# Minibinder variants against a Bacteroidales carrier domain

An exposed methionine, within reach of two binder helices, marked the site on the target, a carrier domain-containing protein from Bacteroidales. All structures and outcomes here were computed, not measured.

Target sequence: MTKEEILQQLNDIFRRVLNNKLTLTYDMSAKDVDGWDSMTNLMLIGEIEKHYDIHFKMREIVKLANVGELCDTILKKIA

Starting 94-residue minibinder: NEEDEEYTLEDTREVATYQGKLIGLLAPKIKPSKKEGEAKRLHDRMKRNHKGVKDYLEDDGGDPEERRKKLVRNINSFVRSAYAHAQILKEEAQ

Predicted structure:
């Protein structure tokens, strides 16, 4: 699975959880996306964990700077 | 092996900040409902865990390894409680 494939799958997850039509880019972060706050971030992480059958540690959650880093972290965990 | 995690002081400060934001976002959304009691218990646990993390940042006394394990337990308990709390609020908003 490639980083680009992960990004496309995250589009679907983000759109569903945040109720928007946004297309993600790697440099986007919570400041760029309406509805993306600490609560919805935790919901997004939970949906990602279910989708990929992976687990995020709190250290990882608080340190993620953008969508690109999120994709990189997912890629590492599914490898 | 969640309890094998190590947090630097800077990591711990970032966690404490994130916890405070979540507590603030979730508190006003607790509504009268079938699950109101559960939501309140989870929210109170989140606050206790957050206090535990803040206390760790303010006090370095005692056995370092015991302090580290307690910190990690508080952090992990917070995350599980926050997730469960947010799920109740999401279900009740439907």
């Amino acid at each position: 699975m490639t980083k680009e494939e992960i990004l496309q799958q995250l589009n679907d997850i983000f759109r569903r959880v945040l109720n928007n039509k946004l297309t993600l880019t790697y440099d986007m972060s919570a400041k760029d996306v309406d509805g993306w706050d600490s609560m919805t971030n935790l919901m997004l992480i939970g949906e990602i964990e279910k989708h990929y059958d992976i687990h995020f540690k709190m250290r990882e959650i608080v340190k993620l700077a953008n969508v690109g880093e999120l994709c990189d972290t997912i890629l590492k965990k599914i490898a | 092996n969640e309890e094998d995690e190590e947090y630097t002081l800077e990591d711990t400060r970032e966690v404490a900040t994130y916890q405070g934001k979540l507590i603030g976002l979730l508190a006003p959304k607790i509504k009268p409902s079938k699950k109101e009691g559960e939501a309140k218990r989870l929210h109170d646990r989140m606050k206790r865990n957050h206090k535990g993390v803040k206390d760790y940042l303010e006090d370095d006394g005692g056995d370092p390894e015991e302090r580290r394990k307690k910190l990690v337990r508080n952090i992990n308990s917070f995350v599980r409680s926050a997730y469960a709390h947010a799920q109740i609020l999401k279900e009740e908003a439907q």

That methionine, target M39, shared a largely helical surface with target M43, M58 and V62, bordered by the basic target residues K57, R59 and K63. The binder met this surface with helices 1 and 3 and its N-terminal loop. The starting design was the first running best.

## Trial 1: Q19E

Binder Q19, in helix 1, had no lasting contact with the target. The predicted call on Q19E was much worse, and it was dropped. The variant could not be placed reliably. A new charge near a hydrophobic interface may have been costly, but the contacts offered no explanation.

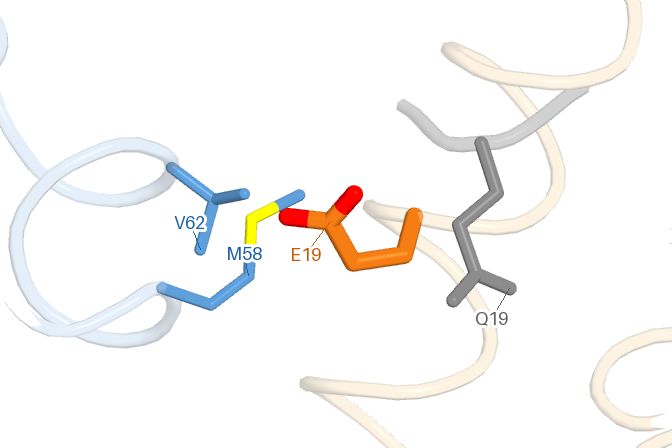
Q19E overlaid on the earlier pose, with the old side chain gray, the new one orange and target M58 and V62 blue. Only one of the repeated predictions is pictured each time, with dashes for its possible hydrogen bonds; some don't hold up in repeat predictions, and the text doesn't count them.

## Trial 2: E6V

Binder E6, in the loop, hydrogen-bonded to target R59 through its backbone. E6V probably made little difference to binding and was not kept. Valine retained the bond, which needs no particular side chain, and neighboring binder E5 gained a salt bridge to target R59.

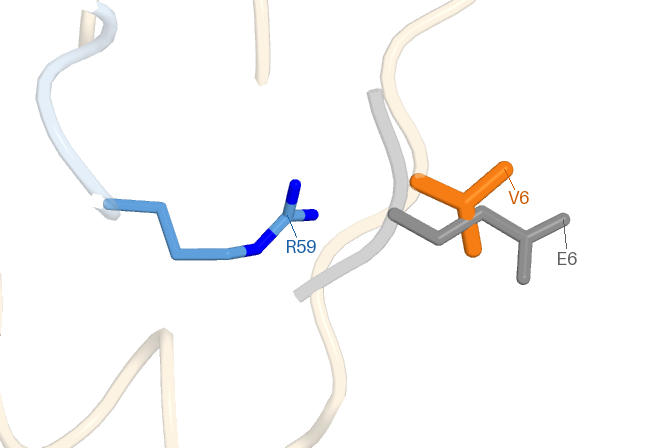
E6V beside target R59.

## Trial 3: Y18H

Binder Y18, in helix 1, lay against target S38, M58, I61 and V62 and hydrogen-bonded to target N41 and the backbone of target S38. With Y18H, the binder was expected to bind less tightly, so tyrosine stayed. Histidine touched only target V62, and binder L22 lost contact with target M39. The shorter side chain probably could not span the hydrophobic patch and reach the polar partners.

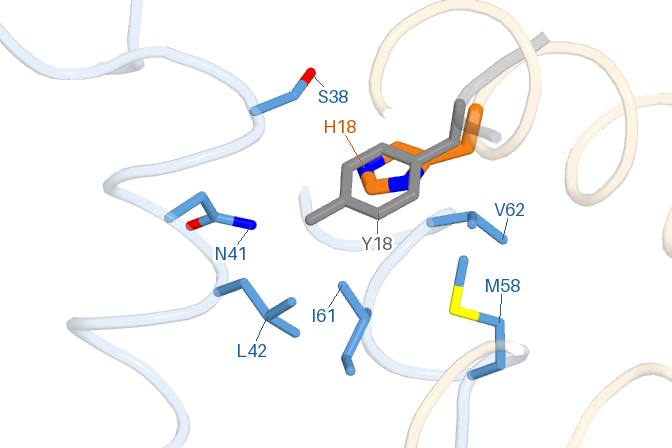
Y18H among target S38, N41, L42, M58, I61 and V62.

## Trial 4: Y7R

Binder Y7, in the loop, rested against target R59. The computed verdict on Y7R was a large loss, and it was discarded. No dependable complex emerged. Replacing an aromatic ring with a positive charge beside the target's arginine plausibly introduced repulsion.

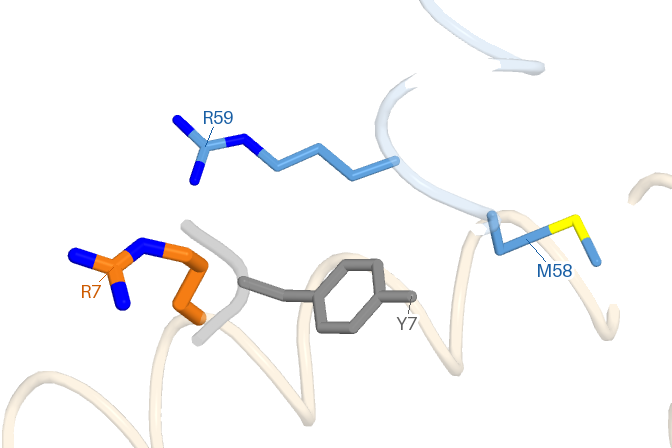
Y7R near target M58 and R59.

## Trial 5: L22Y

Binder L22, in helix 1, contacted target S38 and M39. Relative to the running best, L22Y was predicted to be highly detrimental to binding and was set aside. The binding geometry was uncertain, perhaps because the ring was too bulky to fit so close to the target helix.

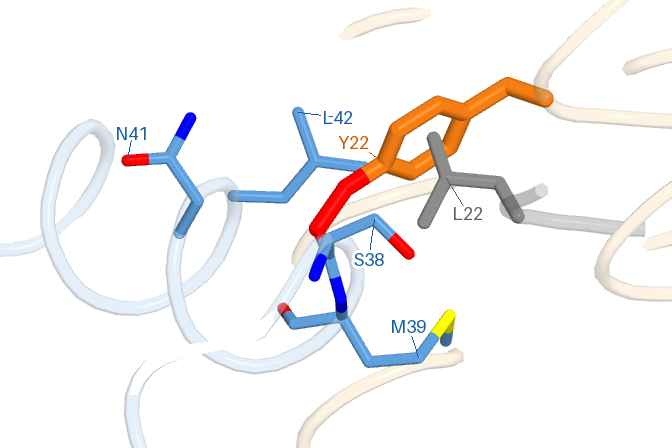
L22Y with target S38, M39, N41 and L42.

## Trial 6: K21E and L22V

In helix 1, binder K21 only grazed target S38, while binder L22 leaned on target S38 and M39. For K21E with L22V, the predicted call was much better, and the pair became the running best.

Binder E21 hydrogen-bonded to target S38, and binder V22 settled against target S38 and L42. Binder K90 left target M43 for a salt bridge with target E47, although this brought it near the like-charged target K50. Glutamate is a good acceptor for a serine hydrogen bond, and compact valine may have let the helices sit closer. Neither mutation was tested alone, so the credit could not be divided.

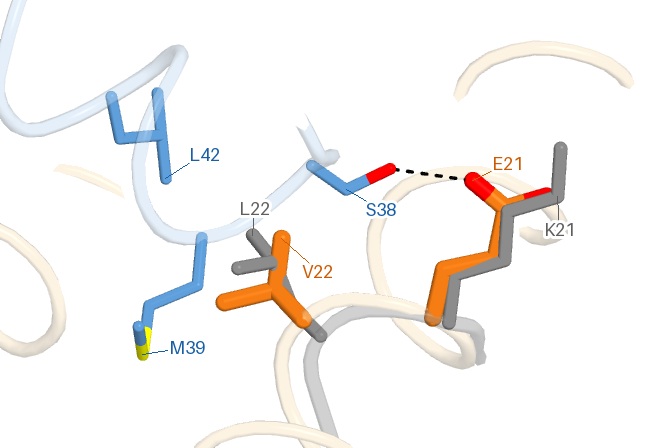
K21E and L22V with target S38, M39 and L42.

## Trial 7: E6V

In the new running best, binder E6 still made its backbone hydrogen bond to target R59. Here E6V was predicted to impair binding severely, and glutamate stayed. The variant had no trustworthy placement. The same mutation had been neutral in the starting design, and the contacts did not explain the difference.

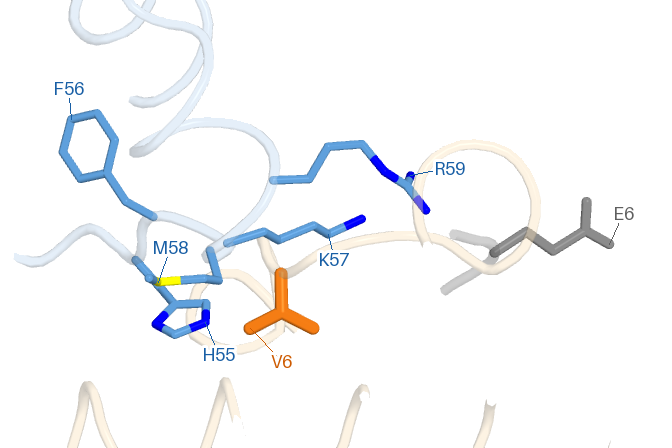
E6V overlaid on the earlier pose, near target K57, M58 and R59.

## Trial 8: Y18N and Y83I

Binder Y18 had its original contacts plus target L42. Binder Y83, in helix 3, touched target L42, G46 and E49, hydrogen-bonding to the last. With Y18N and Y83I, the binder was expected to bind far less tightly, and neither was kept.

Binder N18 merely brushed target S38, while binder I83 still met target L42 and G46. Binder R80 gained bonds to target E49 and the backbone of target F56, but binder D11, E14 and V15 lost contacts with target R59, K63 and M58, respectively. Helix 1 appeared to loosen, consistent with Y18H, though either mutation could have contributed.

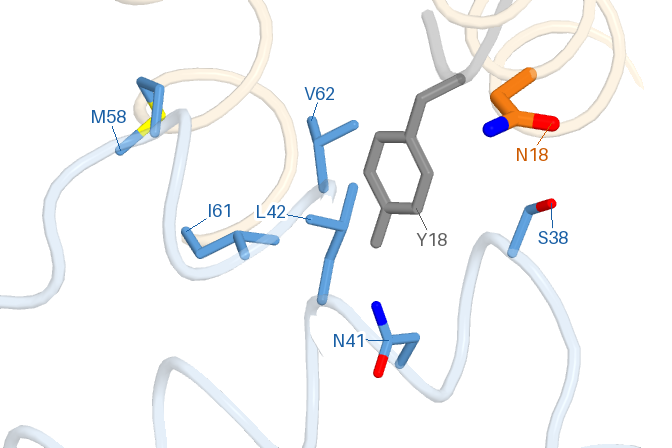
Y18N among target S38, N41, L42, M58, I61 and V62.

## Trial 9: A86L

Binder A86, in helix 3, scarcely reached target M43. The computed verdict on A86L was a gain, and it joined K21E and L22V in the running best. Leucine nestled against target M39, L42 and M43, probably covering hydrophobic surface that alanine's methyl group had left open.

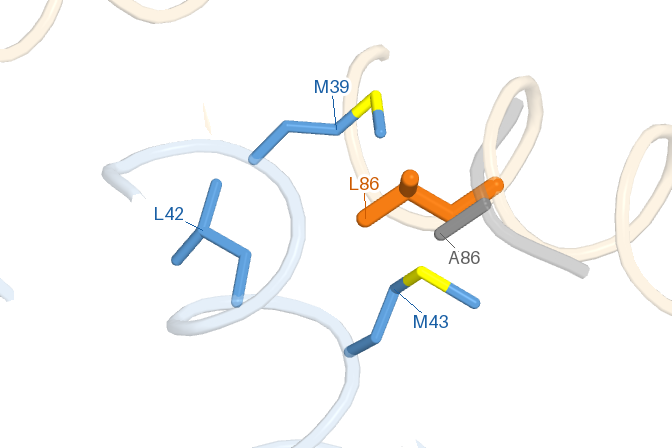
A86L with target M39, L42 and M43.

## Trial 10: L86W

Binder L86 now contacted target M39, L42 and M43. L86W was predicted to be strongly detrimental relative to the running best, so leucine remained. Tryptophan kept both methionines but missed target L42. Binder Y83 also left that leucine for target M43 and E47, and binder V15 lost target V62. The large indole probably forced the interface to shift.

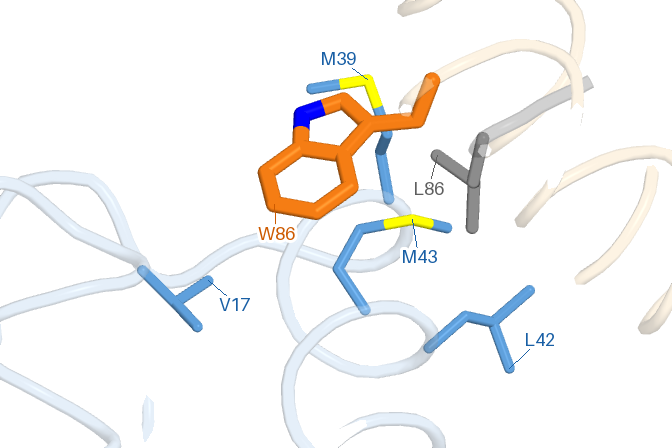
L86W with target V17, M39, L42 and M43.

## Trial 11: Y83R and L89V

In helix 3, binder Y83 lay over target L42 and G46, and binder L89 skimmed target M39. The predicted call on Y83R with L89V was much worse, and both were dropped. No reliable arrangement was found. Arginine may have suited the nonpolar surface poorly, but its effect could not be separated from valine's.

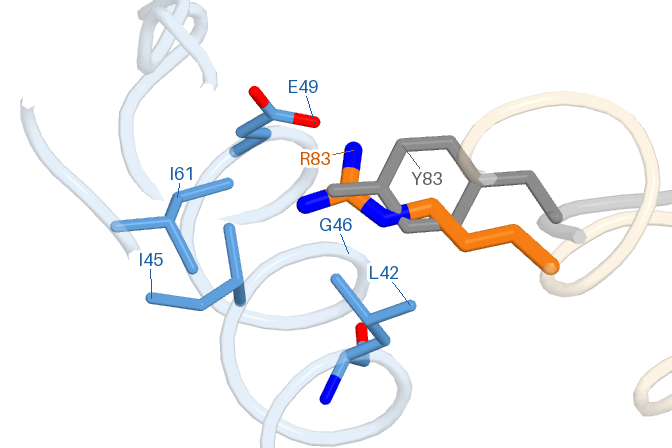
Y83R overlaid on the earlier pose, near target L42, I45, G46 and E49.

## Trial 12: K47A and R73E

Neither binder K47, in helix 2, nor binder R73, in helix 3, made steady contact with the target. K47A with R73E probably left predicted binding about the same, and the pair was not carried forward. The new residues also stayed off the interface, which may be why the change in charge mattered little.

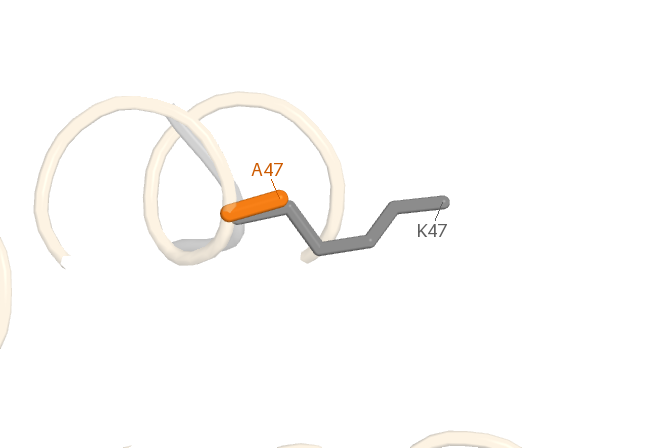
K47A, with no target residue close enough to draw.

## Trial 13: L26A

Binder L26, in helix 1, pressed against target M39. With L26A, the binder was expected to bind far less tightly, and leucine was retained. The complex was too uncertain to read contacts from, but alanine was probably too short to cover the methionine.

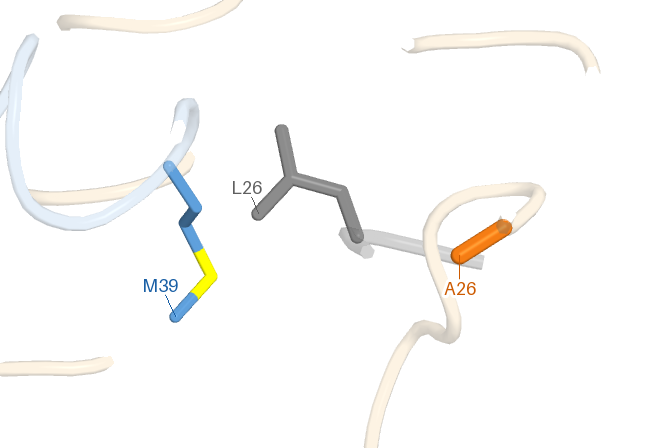
L26A overlaid on the earlier pose, beside target M39.

## Trial 14: L25D and K90E

Binder L25, in helix 1, covered target D37, S38 and M39. Binder K90, in helix 3, paired with target E47 near target K50. The computed verdict on L25D with K90E was a large loss, and both were discarded.

Binder D25 hydrogen-bonded to target S38, but binder E21 lost its own bond there, and binder E90 found no steady partner. Binder E5 gained a salt bridge to target R59. Lost packing and acids placed near target D37 and E47 could each have hurt.

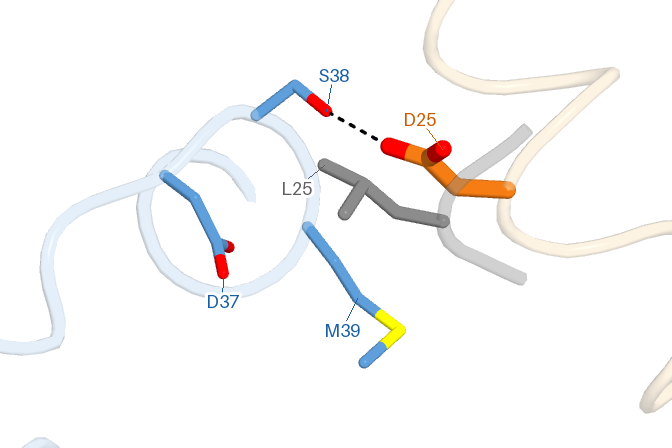
L25D with target D37, S38 and M39.

## Trial 15: E6Y

Binder E6 again contacted target R59 through its backbone. Relative to the running best, E6Y was predicted to be neutral for binding and was not adopted. Tyrosine preserved the hydrogen bond, and its ring added no contact.

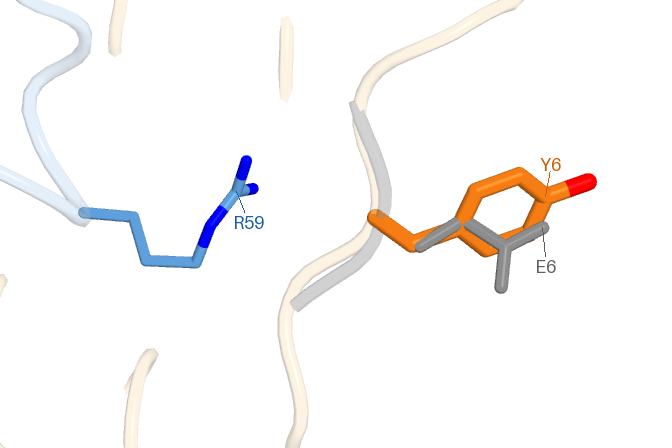
E6Y beside target R59.

## Trial 16: E14W and Y18N

Binder E14, in helix 1, touched target V62 and formed a salt bridge with target K63. Binder Y18 linked target S38 and N41 to the hydrophobic patch. E14W with Y18N was predicted to impair binding greatly, and the running best stood. No convincing complex formed. Tryptophan cannot make the salt bridge and asparagine lacks tyrosine's reach, so both may have contributed.

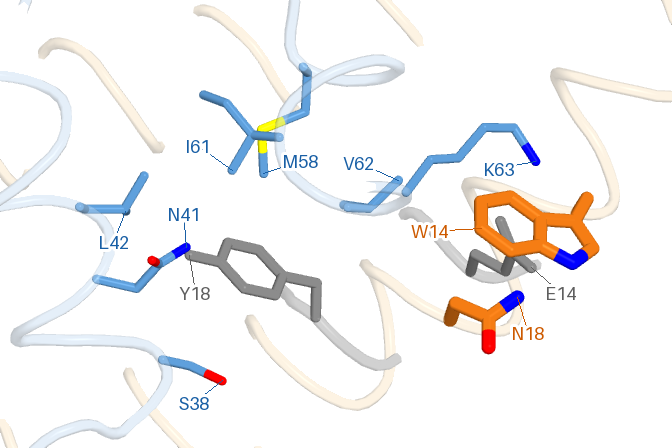
E14W and Y18N overlaid on the earlier pose, with target S38, N41, M58, V62 and K63.

## Trial 17: Y83W

Binder Y83 rested on target L42 and G46. With Y83W, the binder was expected to bind much less tightly, so tyrosine stayed. Tryptophan touched target L42 and E49 and hydrogen-bonded to the backbone of target L42, but lost target G46. Tyrosine may have better fitted the flat spot that glycine leaves on a helix, though the contacts did not account for so large a loss.

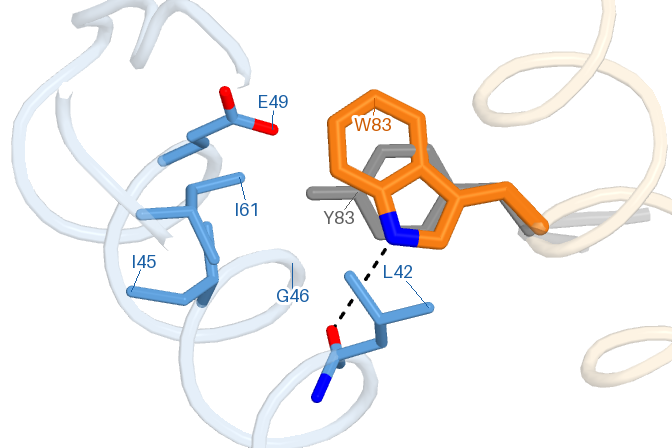
Y83W with target L42, I45, G46, E49 and I61.

## The overall best

The best design carried K21E, L22V and A86L. It was predicted to bind far better than the start, with a confidently modelled interface.

Final sequence: NEEDEEYTLEDTREVATYQGEVIGLLAPKIKPSKKEGEAKRLHDRMKRNHKGVKDYLEDDGGDPEERRKKLVRNINSFVRSAYAHLQILKEEAQ

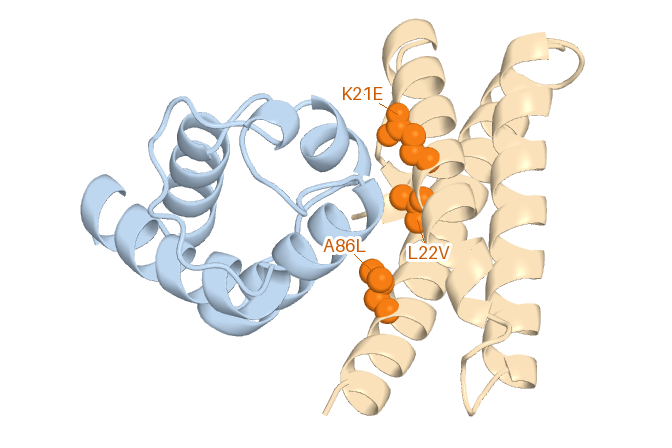
The final complex, with the target pale blue, the binder pale orange and side chains that differ from the start as orange spheres.

## What this target wants from a binder

The predictions favored closely fitted hydrophobic cover for target M39, L42 and M43: leucines at binder positions 25, 26 and 86, and tyrosine at 83. Size mattered at 86, where leucine outranked both alanine and tryptophan. Binder V15, I75 and V79 covered target M58 but were never varied.

They also favored tyrosine at binder position 18, combining hydrophobic contact with hydrogen bonds to target S38 and N41, and the pairing of glutamate at 21 with compact valine at 22. At the rim, the best model matched binder D11 and E14 with target K63, binder K90 with target E47, and the ring of binder Y7 with target R59.

On the binder, the predictions argued against tyrosine at 22, tryptophan at 83 or 86, shorter side chains at 18 or 26, arginine at 7, glutamate at 19, and acids at 25 and 90 together. Position 6 bonded through its backbone, yet substitutions there brought no predicted gain and, in one background, a large loss.